The target was an NYN domain-containing protein from Actinomycetota, possibly a single domain of it, with this sequence: MASVLVDGENVRRSLWPNIGRDELEQRAGAWGRDRGHDVVVVWEGAETADDVIARRVTELPPPLWVVTSDRELRERVADGVERIVGGGSFARELP

The starting design was a minibinder of 64 residues: NNHSKSPKSKFYDILFEIFNSNLDRLVKKGIITEKEAKELMSIMSDAIDQDNEELPLILVKLAQ

Folding the sequences together gives this model.
């Protein structure tokens, strides 16, 4: 059981054609239920998704996973998470 | 703050967007099939993920 923080736009862009935000949330949620993980998809808003994810990594109980292919975000969160999964790798596992 | 990203991170965001737009156009014109577009996207996504795994340590060491 991990809390999985998903960089939403990064994952959407890793698919052709791009999927909508609601579709990604539905499929990522199903992925998490199938594997017993708690999945949160993070979108841009008042803060960037990167900033939200980096902050949440310090707030949530381990184990933590982050899903992103964004190199800067991967480096920012590396010390605080158990696993970082690439956006393309994650996208290909979605049901 | 969208402007806090490193140049390398912005490059990958731009690359994904350009690649998706071009795949859309090529499929619409019938130059490639939808199956080919999906395969090309998968190849590009895998290459970026492999680059992230192969180069991050080297880049960190060089930055130090």
């Amino acid at each position: 059981m991990a809390s999985v923080l998903v960089d939403g736009e990064n994952v959407r862009r890793s698919l052709w054609p791009n999927i909508g935000r609601d579709e990604l949330e539905q499929r990522a949620g199903a992925w998490g239920r199938d594997r017993g993980h708690d999945v949160v998809v993070v979108w841009e808003g008042a803060e960037t998704a990167d900033d939200v994810i980096a902050r949440r990594v310090t707030e949530l109980p381990p184990p933590l996973w982050v899903v992103t292919s964004d190199r800067e975000l991967r480096e920012r969160v590396a010390d605080g998470v158990e696993r970082i999964v690439g956006g393309g790798s994650f996208a290909r596992e979605l049901p | 703050n969208n402007h806090s990203k490193s140049p390398k991170s912005k490059f990958y965001d731009i690359l994904f967007e350009i690649f998706n737009s071009n795949l859309d156009r090529l499929v619409k014109k019938g130059i490639i099939t939808e199956k080919e577009a999906k395969e090309l996207m998968s190849i590009m996504s895998d290459a970026i993920d492999q680059d992230n795994e192969e180069l991050p340590l080297i880049l960190v060491k060089l930055a130090q």

The site on the target comprised helical residues R12 to S14, R71, E72, G87 to S89 and R92, along with loop residues L15, W16, N18, E44, T48, S69, D70 and G86. All the structures and binding outcomes here are computational predictions, not experimental measurements. Every mutation was made in the binder, on the running best. At first that was the starting design, which the model could not place on the target with confidence.

The first variant changed V to I at position 27, in the binder's first helix, and it ranked worse. Isoleucine adds one carbon to a branched, nonpolar side chain. Neither version had a reliable pose, so no contact could account for the decline.

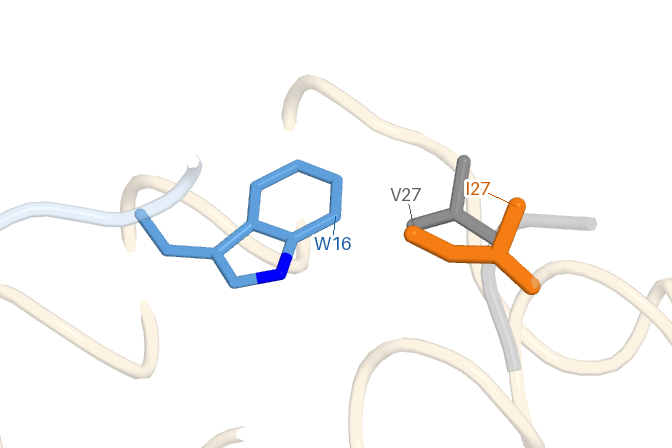
V to I at position 27 near the target's W16, with the old side chain in gray, the new one in orange and the target in blue. Throughout, dashed lines are the polar contacts of just the one model drawn; the description keeps to bonds found in a majority of the models.

Changing L to I at position 57, in the third helix, left the ranking about where it was. The mutation moved a branch point without changing size or polarity, and the binder's placement remained uncertain.

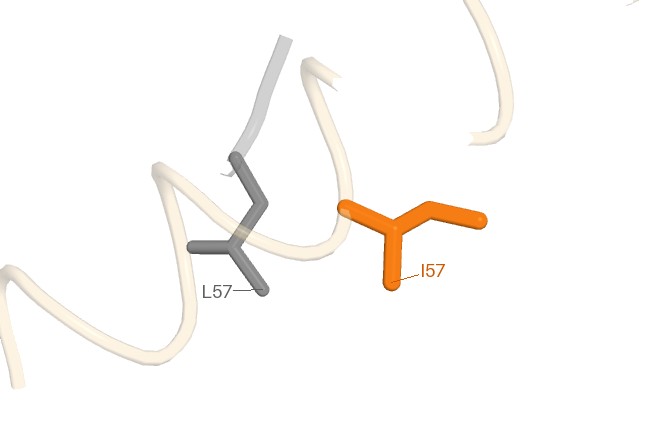
L to I at position 57, with the old binder laid onto the new pose and no target residue close enough to draw.

S to D at position 42, in the second helix, also made no real difference to the calculation. A negative charge replaced a small hydroxyl group, but without a settled pose there was no telling what either one touched.

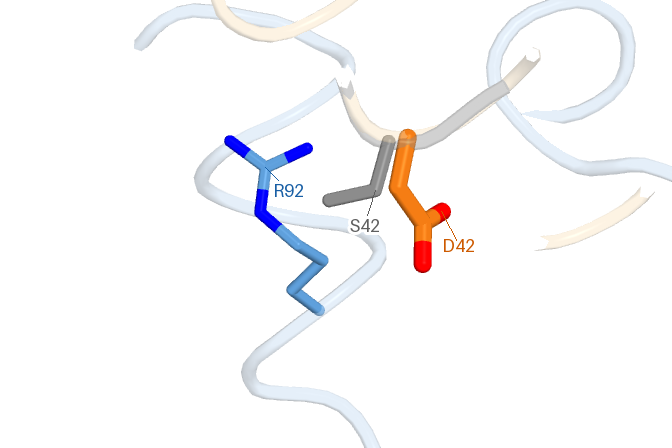
S to D at position 42, shown with the target's R92.

With S to A at position 6, in the loop before the first helix, predicted binding was essentially unchanged. Removing the hydroxyl did not help the model place the binder, and the starting design remained the running best.

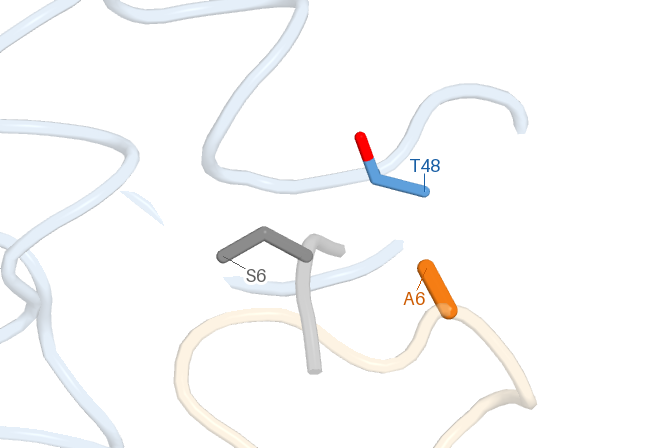
S to A at position 6 near the target's T48, with the old binder laid onto the new pose.

The next variant combined N to K at position 20, K to E at position 38 and D to E at position 49. It ranked better and became the running best, and now there was a pose to read.

On the first helix, the binder's K20 hydrogen-bonded to the target's backbone at R12, R13 and L15 and to its N18, while lying against its W16. Lysine suits such a spot, since its amino group can reach exposed carbonyls while its carbon chain rests on a ring. On the second helix, E38 also leaned on the target's W16. Farther along, E49 sat against the target's G86 and G88, hydrogen-bonding to the backbone of G88 and S89 and to the S89 side chain. Glutamate reaches farther than aspartate, which may have let it meet the free backbone NH groups at the start of that target helix. The three mutations arrived together, so none could take the credit alone.

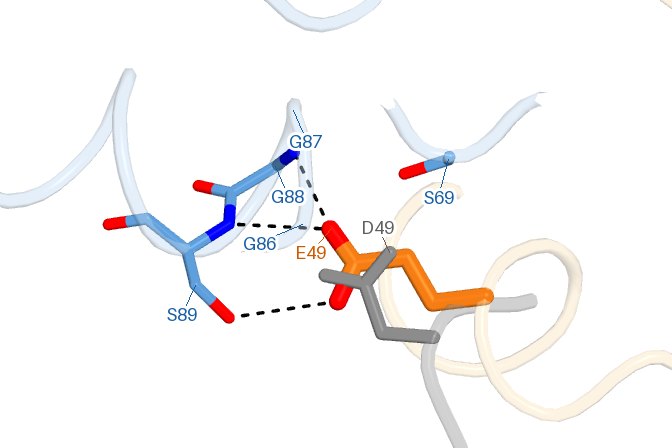
D to E at position 49, shown with the target's S69 and G86 through S89.

S to A at position 4, D to G at position 24 and A to P at position 37 were together predicted to weaken binding, and the pose became uncertain again. The binder's S4 had rested on the target's T48, while D24 had hydrogen-bonded to the target's W16 and A37 had packed against it. Glycine cannot make that side-chain bond, and both glycine and proline tend to destabilize helices. Any of these effects could have contributed.

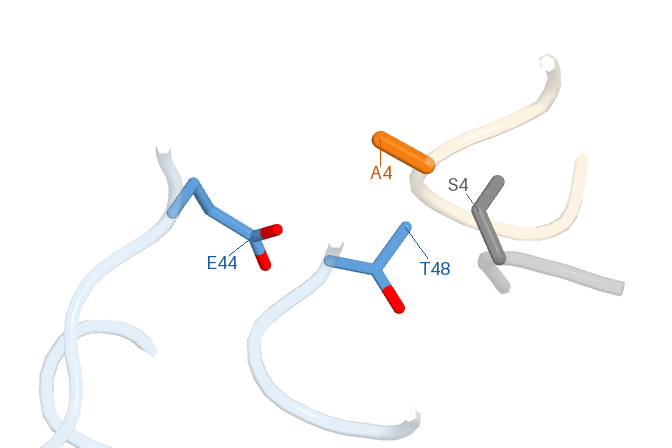
S to A at position 4, shown with the target's E44 and T48.

A variant with F to Y at position 16, E to T at position 34 and D to R at position 46 ranked far worse, and it too lacked a dependable pose. The binder's F16 had lain against the target's R13, E34 against the target's W16, and D46 had formed a salt bridge with the target's R92. Putting an arginine opposite an arginine was a plausible cause, although the other mutations could not be cleared.

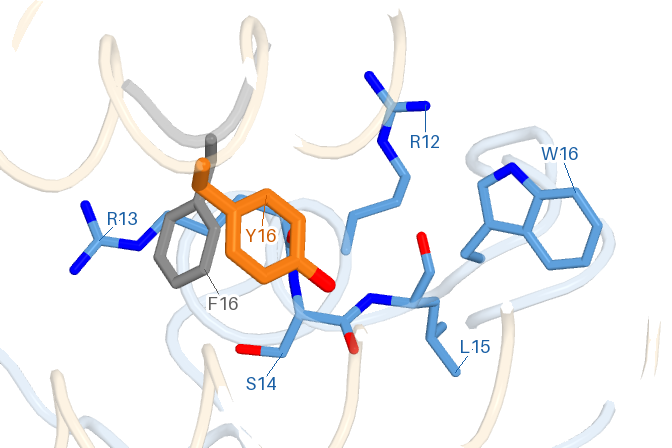
F to Y at position 16, laid onto the earlier design's pose, with the target's R12 through W16.

On its own, A to D at position 37 was strongly disfavored by the calculation. The alanine's methyl group had sat against the target's W16, and with aspartate the model could no longer settle on a pose. The likely reason was that a larger, charged group fitted poorly in a close, nonpolar contact with the ring.

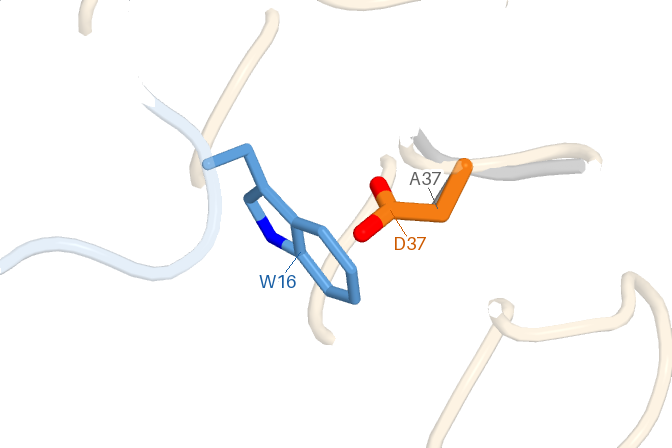
A to D at position 37, laid onto the earlier design's pose, beside the target's W16.

Next came S to H at position 9, K to R at position 20 and D to S at position 51, which together ranked about level with the running best. Histidine preserved the serine's hydrogen bond to the target's D70. Arginine kept the bond to the target's L15 backbone and the contact with W16, but lost the backbone bonds to R12 and R13 and merely rested against N18. Serine at 51 only grazed the target's R71, where aspartate had made a salt bridge.

The pose also shifted. The binder's K8 gained salt bridges to the target's D70 and E72, while D46 lost its bridge to the target's R92. Gains and losses may have cancelled, and these mutations were not kept.

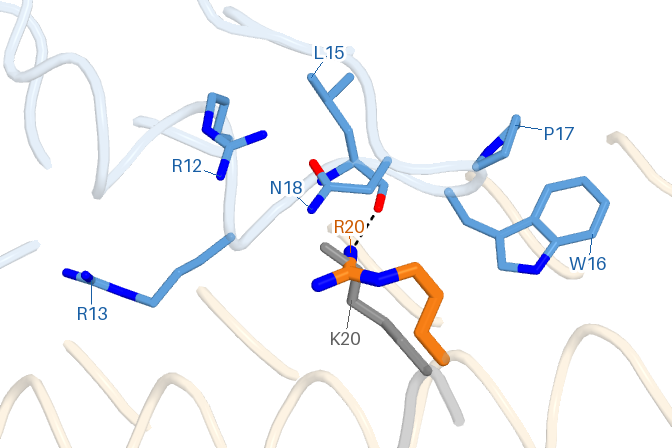
K to R at position 20, shown with the target's R12, R13 and L15 through N18.

With S to A at position 45, in the second helix, the modelled interface improved, and the mutation was carried forward. Serine had lightly brushed the target's S14, G88 and R92, and alanine stayed in faint contact with S14 and G88. Alanine favors helices and has no hydroxyl needing a partner, which may have suited this position. Nearby, the binder's E49 traded its contacts with the target's G88 and S89 backbone for packing on the target's S69 and a salt bridge to its R74.

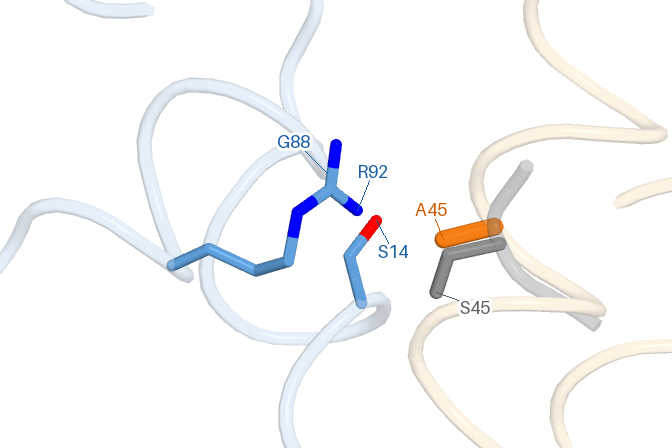
S to A at position 45, shown with the target's S14, G88 and R92.

I to V at position 48, also in the second helix, was computed to be favorable and joined the running best. Isoleucine had made no consistent contact with the target, and the smaller valine only just reached its R13. Meanwhile, the binder's S6 lost a hydrogen bond to the target's E72. These contacts did not explain the gain.

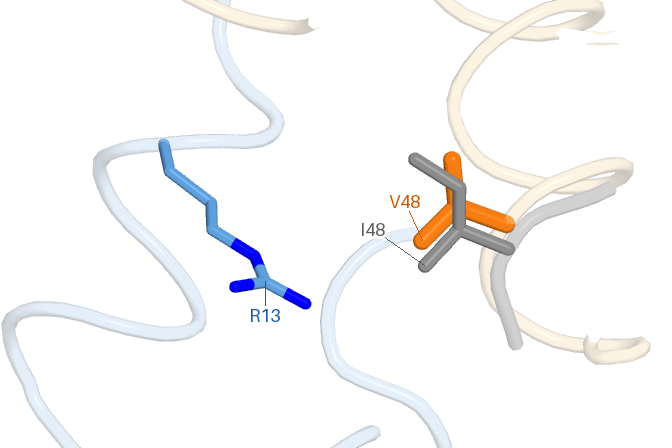
I to V at position 48, shown with the target's R13.

A to L at position 63, near the end of the third helix, ranked better and was kept. Neither residue had a lasting contact with the target, and the only new feature was an unhelpful-looking approach of the binder's K8 to the target's like-charged R71. Leucine may have improved the binder's own packing, but the interface offered no explanation.

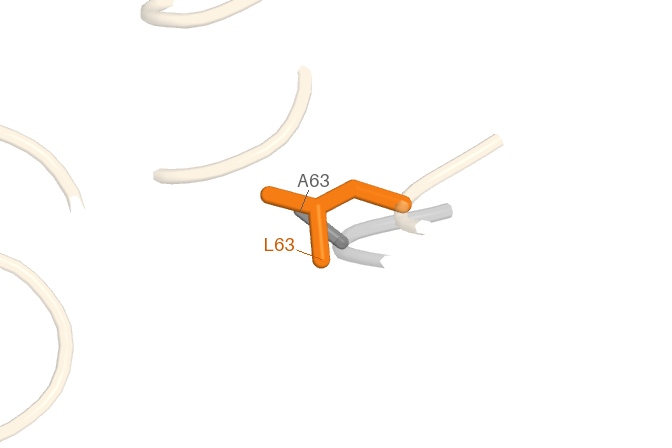
A to L at position 63, with no target residue close enough to draw.

The following variant carried D to T at position 24, E to R at position 38 and S to D at position 42. The set was predicted to strengthen binding and became the running best. Threonine retained the hydrogen bond to the target's W16, and arginine lay against that ring as glutamate had, now offering a positive charge that can interact well with aromatic faces. Aspartate at 42 packed against the target's R92, where serine had made a hydrogen bond.

Elsewhere, the binder's K8 moved away from the target's R71, E34 left the target's W16, and D46 lost its salt bridge to R92. The mutation at 42 had been neutral alone, but in a binder with no settled pose, so the contributions here could not be separated.

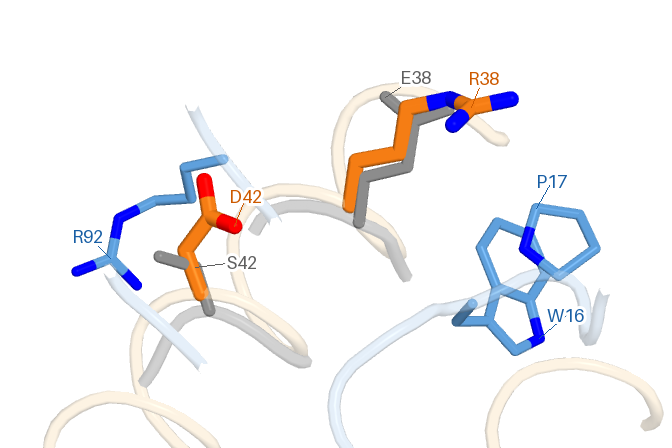
E to R at position 38 and S to D at position 42, shown with the target's W16, P17 and R92.

F to Q at position 16, V to I at position 48 and Q to E at position 50 together produced no appreciable change in rank. Glutamine packed on the target's R13, as phenylalanine had, and added a hydrogen bond to its backbone, while the binder's S9 and K20 lost their bonds to R13. I48 just brushed the target's S69, and E50 came marginally within reach of its R71, where Q50 had made no regular contact. The running best stayed as it was.

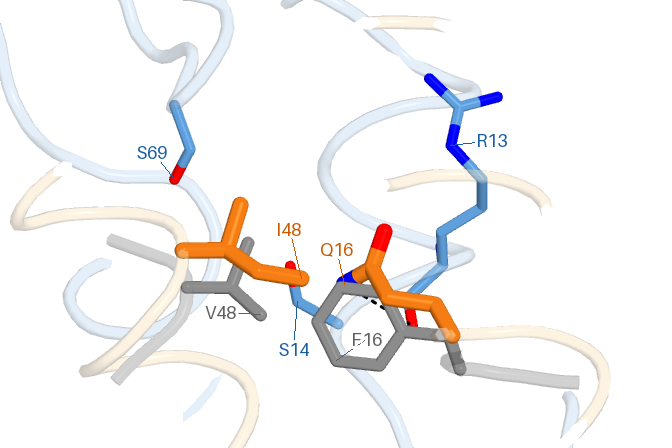
F to Q at position 16 and V to I at position 48, shown with the target's R13, S14 and S69.

With N to R at position 1, M to A at position 41 and E to L at position 49, the modelled interface deteriorated sharply, and no trustworthy pose remained. The binder's N1 had only skimmed the target's T48, but M41 had packed against the target's S14 and W16, and E49 had by then regained its hydrogen bonds to the G88 and S89 backbone. Alanine would leave a gap, and leucine's side chain cannot accept hydrogen bonds. Both were reasonable suspects, though neither was tested alone.

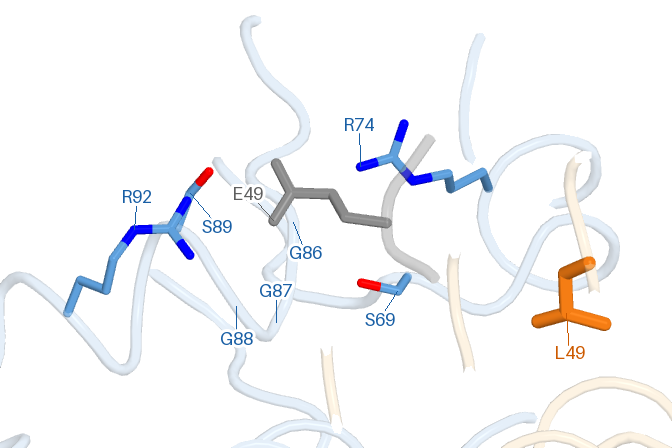
E to L at position 49, laid onto the earlier design's pose, with the target's S69, R74, G86 through S89 and R92.

By itself, F to Q at position 16 was favored by the calculation, and it was kept. Glutamine again packed against the target's R13 and hydrogen-bonded to its backbone, something phenylalanine's ring cannot do. The binder's D13 also settled against R13, and S6 gained a backbone hydrogen bond with the target's E72. The gain came despite S9 and K20 losing their bonds to R13, K5 approaching that like charge, and D51 losing its salt bridge to the target's R71.

This result suggested that the mutations at 48 and 50 had masked the benefit of glutamine earlier, which agreed with the previous preference for valine at 48.

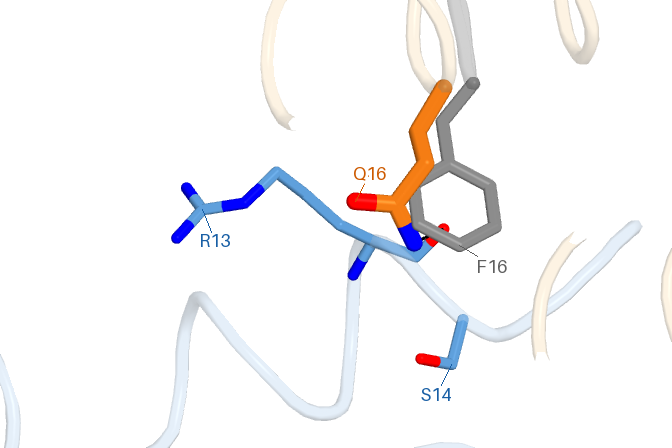
F to Q at position 16, shown with the target's R13 and S14.

That variant was the best overall, ranking far better than the start, with a confidently predicted interface. It carried Q16, K20, T24, R38, D42, A45, V48, E49 and L63, and its sequence was: NNHSKSPKSKFYDILQEIFKSNLTRLVKKGIITEKEARELMDIMADAVEQDNEELPLILVKLLQ

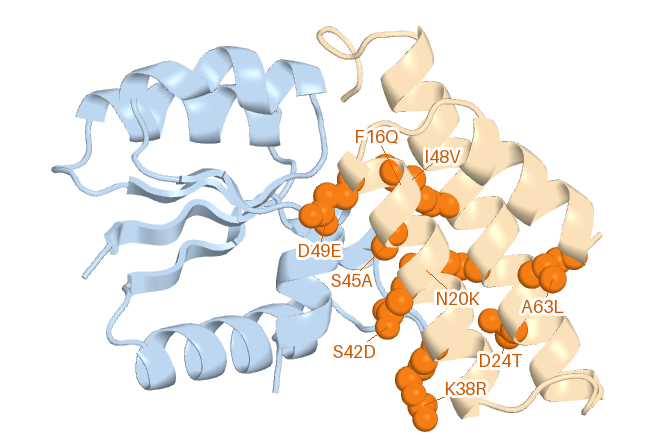
The whole final complex, with the target in pale blue, the binder in pale orange and the side chains that differ from the start as orange spheres.

So what did this target want? The predictions favored a binder that surrounded the target's W16 from two helices, using nonpolar L23, V27, A37 and M41, the long side chains of K20, E34 and R38, and a hydrogen bond from T24. They also favored polar side chains that reached exposed target backbone: glutamine at 16 for R13, lysine at 20 for R12 and L15, and glutamate at 49 for G88 and S89. Acidic residues faced the target's arginines, with the binder's D13 at R13 and D42 and D46 at R92. Small residues were preferred at 45 and 48, and leucine at 63 helped for reasons the contacts did not show.

The clearest thing to avoid was aspartate at 37, against the tryptophan. On evidence from combined mutations only, the predictions also argued against helix breakers at 24 and 37, a positive charge at 46, a shortened side chain at 41, and a nonpolar residue in place of the glutamate at 49.